The target is an antitoxin SocA-like Panacea domain-containing protein, and the stretch used here may be one domain of it: MVTIYEVAKYFIKCANSRNEPLSHLKLQKLCYYAQAWHLAFYQAPMFDDEFEAWVHGPVNYKLYLDYREFGWSPIKEDTKSFQDSIFDDNGLHVLKQVWKKYGRLDAKVLEALTHSEDPWKKARMLIENDPYSPAIIEKDDMRSFYRGKLKGALN
The starting binder is a 92-residue minibinder: MSKEERILEYAIRRLDEGLDWGSDRDEFVDKLFKIAERYVKKNPELKPRIKKILKKLKSRGPLSEEDYRILAKMMIFDHRRKKKRKKRRKRR

Co-folded model of the target and the binder:
């Protein structure tokens, strides 16, 4: 099973190949949607890493610590040695679809999208009365919500 | 990890969120200043250290690990104070 770090490197590689800027905020949202749609398509997580419901949408804290140095500036990271072969066929399929669907959207648009969706909203409510809450976005909530979106799209 | 350590860790996450990713950092820092006034009254021995931390916040200077811990304890103190006040209003 891969970690969120390999998924992050995939999206940084995608942005590098387009010679386009990629912010830390956008990176977090792309990794979130990779997990969300893997749960929807295959009913299993792509990775075990968790997301917290931060003010600007879903955030993995370990990933946050690694990329906070860039602030709001584009991430600068060499990905020439990174290889897609670390992903299984299902994982790679999801990553390609996520990049196709979300890769051209601004980080602010992706943030607004996650704010409108139940998994983030449900977890964010935990902080309102408890600053000690981890505000974990539950994988079961993600699976249920995004499977519902998939079924609705097929109608 | 102990319950106290988890509470502190999540308070630090809320601090990182407010300082790094908040939509209005200046407003968040102003709230910390107000909390600090109340906290120093209960912890007068910390006044010199907290004054230094607040100066770093205004100047965007680097915060040490212990600076983060003190700020997080201040936030926990303020949350607990507000909870006690809310309970008293509901009982009336």

The site combines helix and loop. Helices supply the target's His24, Leu25, Gln28, Tyr61, Tyr64, Leu65, Arg68, Glu69, Lys108, Glu111 and Arg124. Loops add Glu52, Trp54, Val55, His56, Val59, Gly71, Trp72 and the run from Pro131 to Pro134. It is a surface rich in aromatic rings, with charges of both signs among them.

The starting binder meets it mostly with helix 1. Ile7 and Tyr10 lie against the target's Tyr132, joined by Ile76 and His79 from helix 4. Arg13 pairs with Glu52, Glu17 with Arg124, and both Asp16 and Asp20 with Arg68. Just past the helix, Trp21 sits among His24, Leu25, His56, Val59 and Tyr64. All of this is computed, the structures and the outcomes of every round alike; nothing was measured. Each round changed the best design so far, called the incumbent.

The first mutation was Y10L, on helix 1. It made no real difference to predicted binding, and the incumbent stayed. Tyr10 had rested against the target's Tyr132 and Pro134, and Leu10 did the same, though Arg13 nearby lost its packing against Glu52. Leucine is probably large and greasy enough to cover this patch without an aromatic ring.

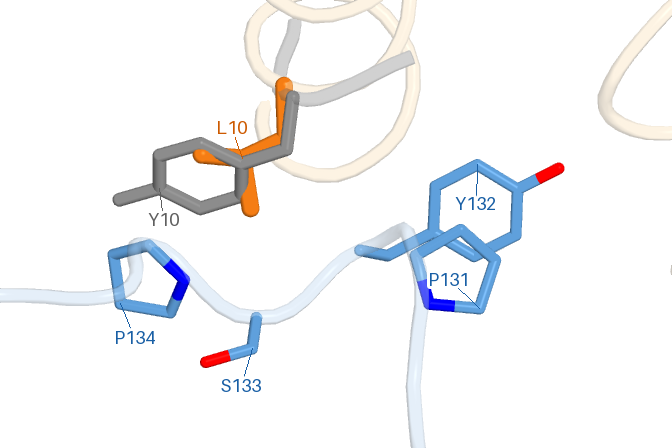
Close-up of Y10L, with the old side chain in gray, the new one in orange and the target's Pro131, Tyr132, Ser133 and Pro134 in blue. Here and below, any dashes link polar atoms that lie close in one sampled model; only those that persist from model to model count as bonds in the text.

Next came R14D, one helical turn further on. It was a poorer predicted binder, so Arg14 was kept. The arginine had lain against the target's Ile127 and hydrogen-bonded to the backbone of Ser133, despite sitting near the like-charged Arg124. Asp14 made only slight contact with Pro131 and Tyr132, and the neighboring Glu17 lost its salt bridge with Arg124. The shorter side chain likely gave up reach, and its negative charge found no partner.

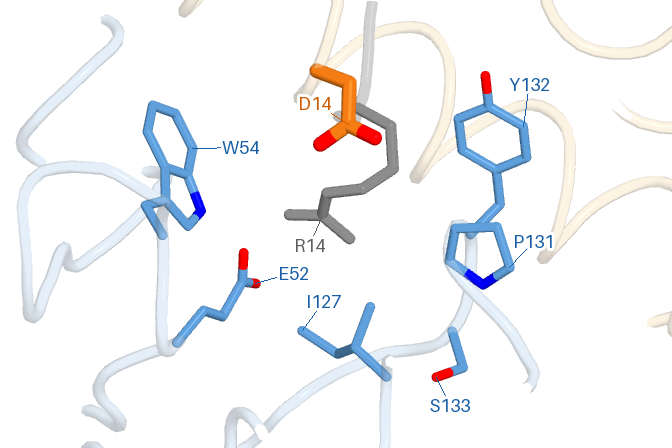
R14D beside the target's Glu52, Trp54, Ile127, Pro131, Tyr132 and Ser133.

D16G removed a whole side chain from the middle of helix 1. The result was a better predicted binder and a new incumbent. That is surprising on paper: Asp16 had hydrogen-bonded to the target's Tyr61, touched Tyr64 and paired with Arg68, while Gly16 only grazed Trp54 and Tyr64. Asp20 lost its own salt bridge with Arg68 too. In return, Glu17 gained a backbone hydrogen bond to His56, and the binder's Tyr68 settled against the target's Arg68. These contacts don't clearly explain the gain.

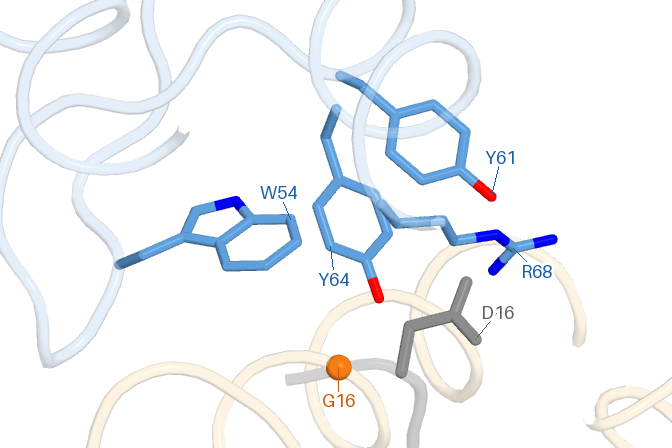
D16G near the target's Trp54, Tyr61, Tyr64 and Arg68.

The following round tried I76M on helix 4. The design became a poorer predicted binder, and Ile76 stayed. The isoleucine had packed against the target's Tyr132; Met76 made only glancing contact with it. Elsewhere, Arg14 lost a hydrogen bond to the backbone of Pro131, and the backbone hydrogen bond to His56 passed from Glu17 to Trp21. Methionine is just as nonpolar but more flexible, which may have made its hold on the ring less firm.

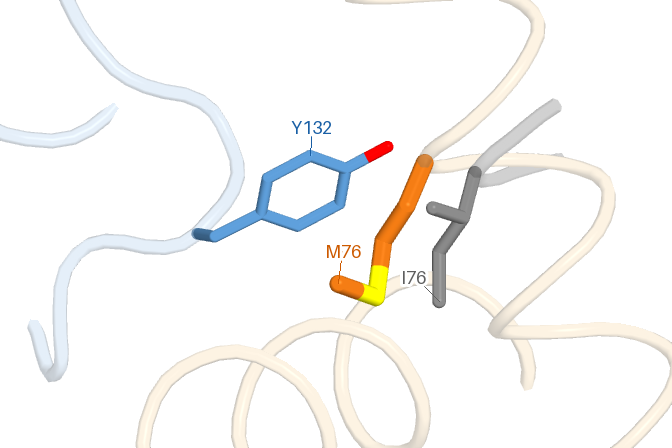
I76M against the target's Tyr132.

R13W then put a large aromatic ring in the place of a charged side chain on helix 1. Predicted binding was far poorer, and the incumbent stood. Arg13 had formed a salt bridge with the target's Glu52 and packed against Glu52, Trp54 and Tyr61. With Trp13 the model could not settle on a reliable placement for the binder, so there are no new contacts to read. Tryptophan offers no positive charge to Glu52, a likely part of the problem.

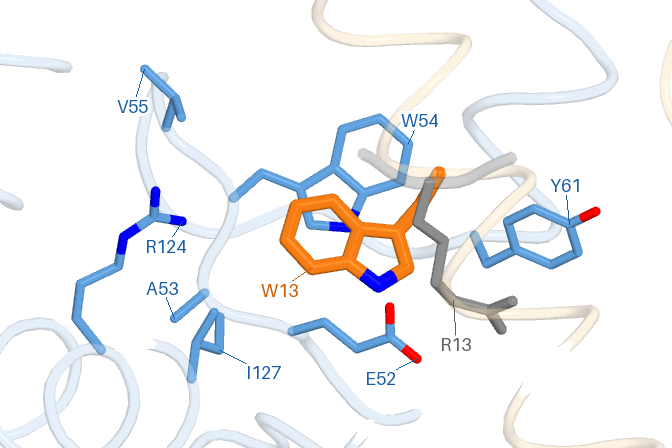
R13W with the target's Glu52, Ala53, Trp54, Val55, Tyr61, Arg124 and Ile127.

The same position was changed again, this time by R13H. This too was a far poorer predicted binder, and Arg13 was retained. Once more the prediction gave no dependable pose, leaving nothing to compare with the arginine's contacts to Glu52, Trp54 and Tyr61. Histidine is shorter than arginine and mostly uncharged at neutral pH, so it is probably a weak stand-in as a partner for Glu52.

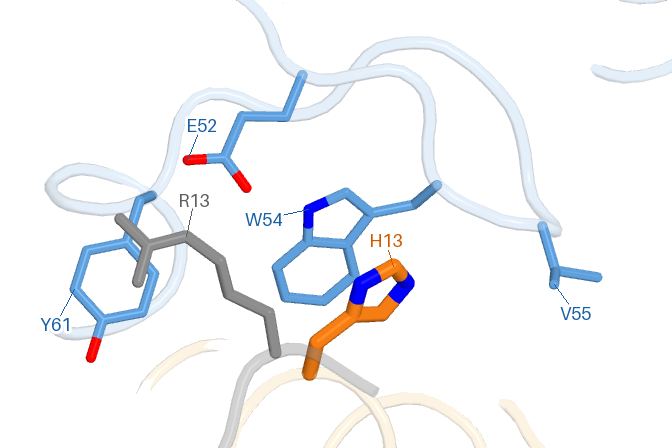
R13H facing the target's Glu52, Trp54, Val55 and Tyr61.

W21F swapped one aromatic side chain for a smaller one in the loop after helix 1. It proved a better predicted binder and became the incumbent. Trp21 had touched the target's His24, Leu25, Trp54, His56, Val59, Tyr64 and Trp72; Phe21 kept all of them except Trp72. Arg6 also gained a salt bridge with Asp130, while Tyr10 lost Pro134 and Ala11 lost Tyr132. The smaller ring may simply fit this crowded spot more comfortably.

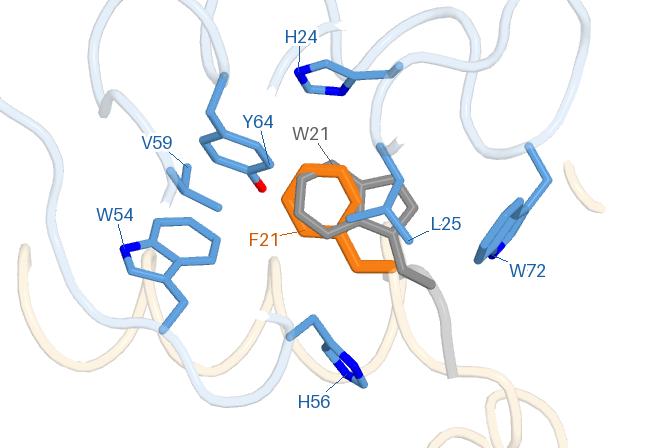
W21F among the target's His24, Leu25, Trp54, His56, Val59, Tyr64 and Trp72.

On helix 4, Y68E replaced a ring with a negative charge. This gave a poorer predicted binder, and the incumbent kept its tyrosine. The binder's Tyr68 had lain against the target's Arg68, and Glu68 formed a salt bridge with that same arginine. On its own that looks like a fair trade, but other contacts went: Arg6 with Asp130, Ile12 with Tyr61, and Glu17's backbone hydrogen bond to His56. Those losses may have outweighed the new charge pair.

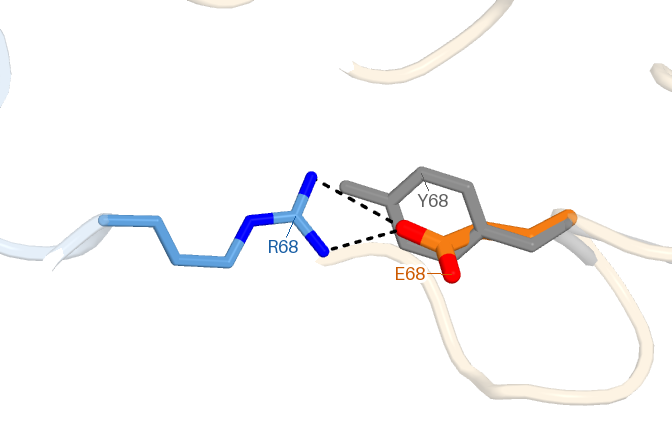
Y68E at the target's Arg68, with the old binder laid onto the new pose.

Y10A, D20Q and F21Y were made together. The combination was a poorer predicted binder, and none of it was carried forward. Ala10 kept Tyr132 but lost Pro131. Gln20 gave up Asp20's hydrogen bond to the target's Tyr64 and leaned on Trp54 instead. Tyr21 moved away from much of Phe21's surroundings, keeping Leu25 and His56 while reaching Lys108 and Glu111, the latter through a hydrogen bond. The shift of ring 21 may have cost nonpolar cover, but the three changes can't be told apart.

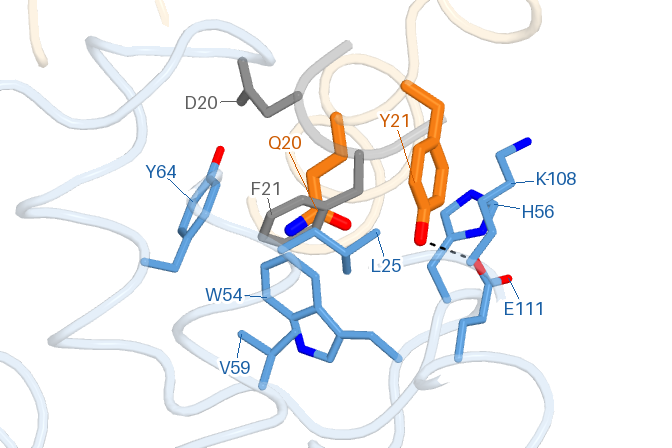
F21Y and D20Q with the target's Leu25, Trp54, His56, Val59, Tyr64, Lys108 and Glu111.

R13L returned to position 13 with a purely nonpolar side chain. Predicted binding fell far below the incumbent's, and Arg13 remained. As with tryptophan and histidine, no trustworthy pose emerged. Leucine can cover a greasy surface but cannot pair with the target's Glu52, which fits the idea that the positive charge matters here.

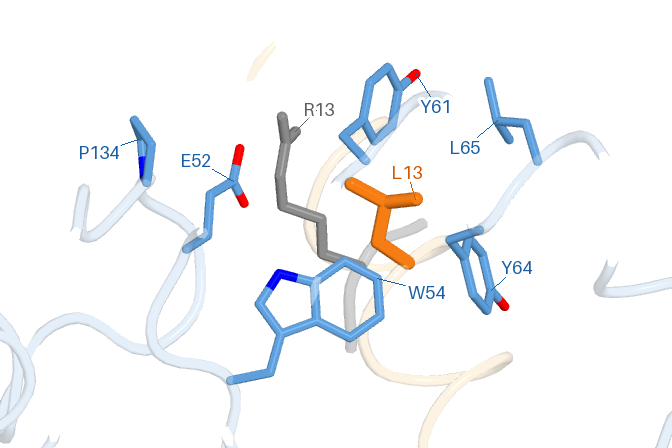
R13L near the target's Glu52, Trp54, Tyr61, Tyr64, Leu65 and Pro134.

F21N tested a small polar side chain in the loop. It was a far poorer predicted binder, so Phe21 stayed. Of the phenylalanine's neighbors, His24, Leu25, Trp54, Val59 and Tyr64 were all lost, and Asn21 kept only His56. The salt bridge between Arg6 and Asp130 went as well. Asparagine is probably too small and too polar to replace a ring in such nonpolar surroundings.

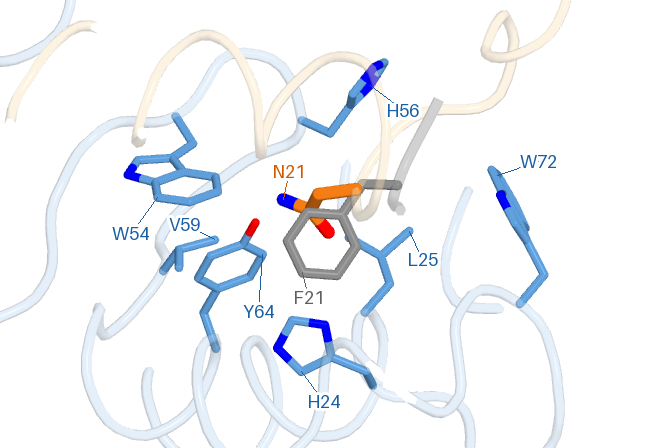
F21N with the target's His24, Leu25, Trp54, His56, Val59, Tyr64 and Trp72.

E17I changed a charged residue on helix 1 to a nonpolar one. The outcome was a far poorer predicted binder, and the incumbent held. Glu17 had packed against the target's Trp54, Val55 and His56, with its side chain hydrogen-bonded to the backbone of Val55 and its own backbone hydrogen-bonded to His56. Ile17 kept only Trp54. Its side chain cannot form hydrogen bonds, a likely part of the loss.

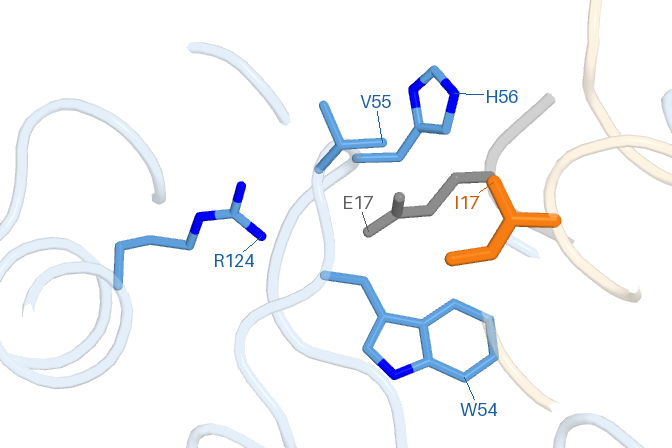
E17I beside the target's Trp54, Val55, His56 and Arg124.

E17Q was the gentler version, similar in size but uncharged. It was still a poorer predicted binder, though not by the wide margin of isoleucine, and Glu17 was kept. Gln17 preserved both hydrogen bonds and the packing against the target's Trp54 and Val55, losing only His56. With so little else changed, the missing negative charge may matter, perhaps because the positive Arg124 is in the neighborhood.

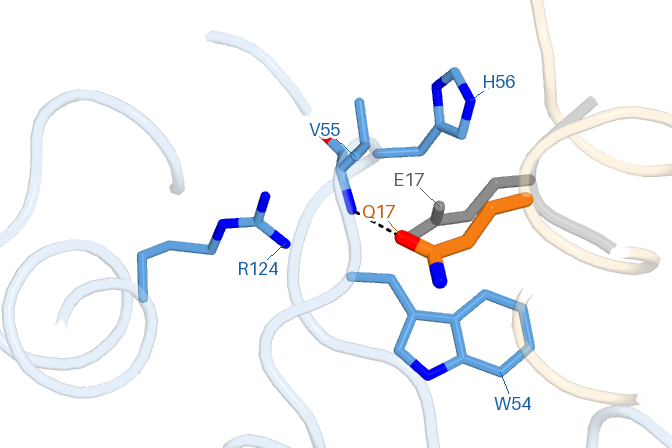
E17Q beside the target's Trp54, Val55, His56 and Arg124.

E17K, D20N and F21L arrived as a set. Together they made a far poorer predicted binder, and the incumbent was unchanged. The model found no convincing position for the altered binder, so the fate of Glu17's hydrogen bonds, Asp20's bond to the target's Tyr64 and Phe21's packing can't be followed. Lys17 reverses a charge near Arg124, which plausibly hurt, but the set doesn't show which change did the damage.

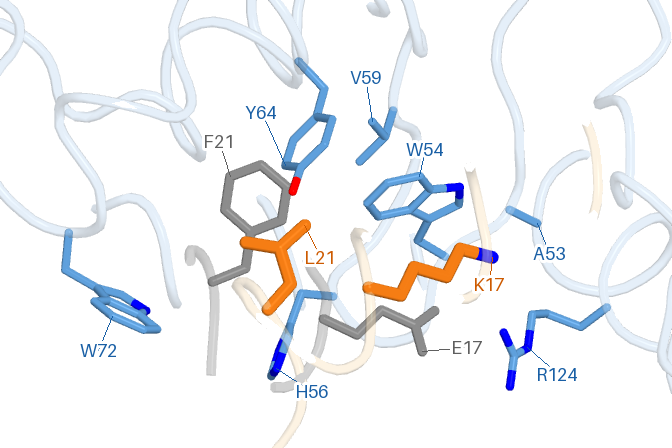
F21L and E17K with the target's Ala53, Trp54, His56, Val59, Tyr64, Trp72 and Arg124.

Another set joined R14W, F21E and Y68W. It was a far poorer predicted binder and was dropped. Arg14 had by then only brushed the target's Trp54, and Trp14 found no lasting contact. Trp68 still lay against Arg68. The largest visible change was at position 21, where Glu21 kept Leu25, added a hydrogen bond to Ser23 and lost the rest of Phe21's neighbors. A charge suits that nonpolar setting poorly, though the blame can't be assigned for certain.

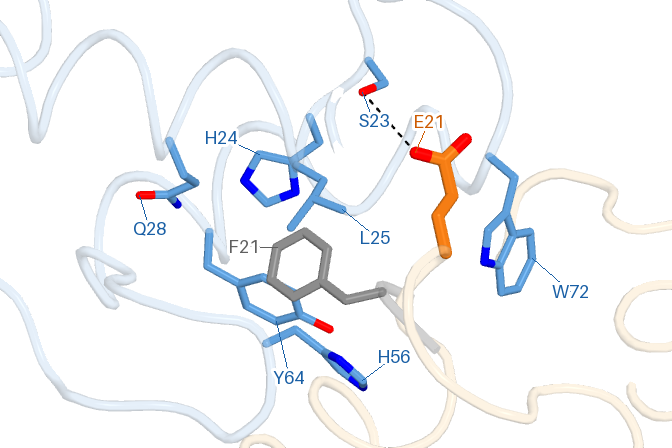
F21E with the target's Ser23, His24, Leu25, Gln28, His56, Tyr64 and Trp72.

E17M, F21Y and G22M were also tried together. Predicted binding was again far poorer, and the incumbent stayed. Gly22 had made only light contact with the target's His56 and Trp72, whereas Glu17 and Phe21 were both well engaged. No reliable pose came back to show what replaced them. Met17 lacks the charge of glutamate, a possible factor, but the three effects remain tangled.

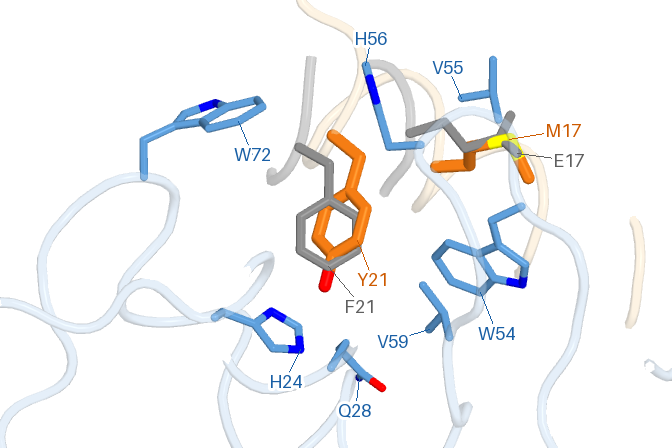
F21Y and E17M with the target's His24, Gln28, Trp54, Val55, His56, Val59 and Trp72.

I7L, I12D and S23D formed the next set. The trio was a better predicted binder and took over as the incumbent. Leu7 kept the packing against the target's Tyr132. Asp12 stayed against Tyr61, adding a hydrogen bond to it and a salt bridge with Arg68. Asp23, where serine had hardly made contact, paired with Lys108 despite lying near the like-charged Glu111. Arg13 lost its packing against Glu52 and Tyr61 but gained Pro134. The new charge pairs probably helped, though the set doesn't divide the credit.

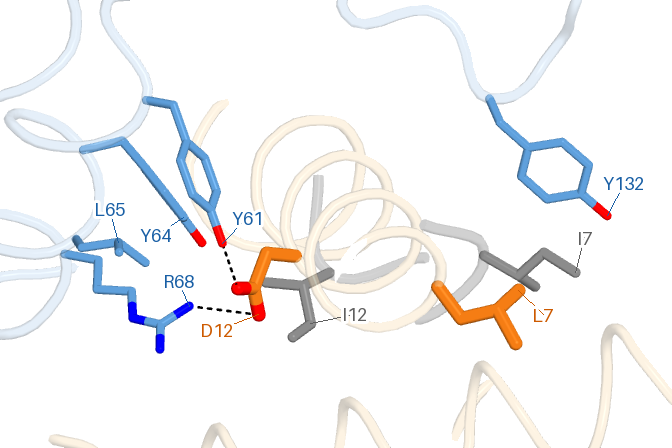
I12D and I7L with the target's Tyr61, Tyr64, Leu65, Arg68 and Tyr132.

That design, carrying I7L, I12D, D16G, W21F and S23D, ended as the best of all, a far better predicted binder than the starting one: MSKEERLLEYADRRLGEGLDFGDDRDEFVDKLFKIAERYVKKNPELKPRIKKILKKLKSRGPLSEEDYRILAKMMIFDHRRKKKRKKRRKRR

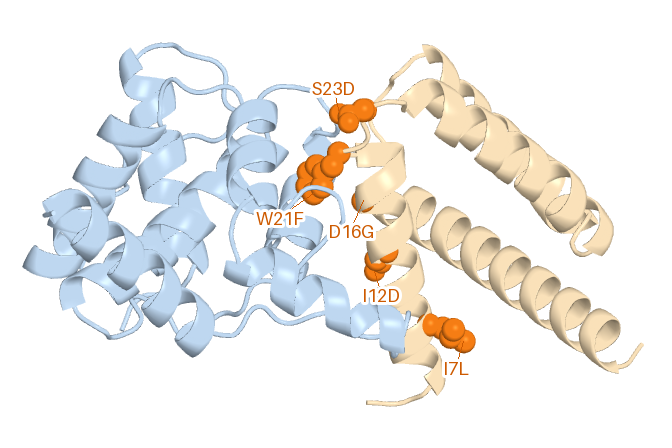
The whole complex, with the target in pale blue, the binder in pale orange and the side chains that differ from the start as orange spheres.

What does this target want from a binder? The predictions favor an arginine at position 13, facing Glu52: tryptophan, histidine and leucine each failed badly there on their own. They favor glutamate at 17, beside Trp54 and Val55, where glutamine was poorer and isoleucine much poorer. At 21 they favor a phenylalanine among His24, Leu25, Trp54, His56, Val59 and Tyr64. Tryptophan was poorer there and asparagine much worse, while tyrosine, leucine and glutamate appeared only in losing sets.

Around Tyr132, nonpolar side chains do well. Isoleucine beat methionine at 76, and leucine matched tyrosine at 10 in the starting design. Arginine is favored over aspartate at 14, glycine over aspartate at 16, and tyrosine over glutamate at 68. Negative charges at 12 and 23, within reach of Arg68 and Lys108, look promising, but they were tested only together and alongside I7L. Asp20, bonded to Tyr64, was replaced only in losing sets, so its own worth is unsettled.

The things to avoid, on these predictions, are giving up the charge at 13 or 17 and putting a small polar side chain at 21. A new salt bridge is no guarantee either, as Y68E showed.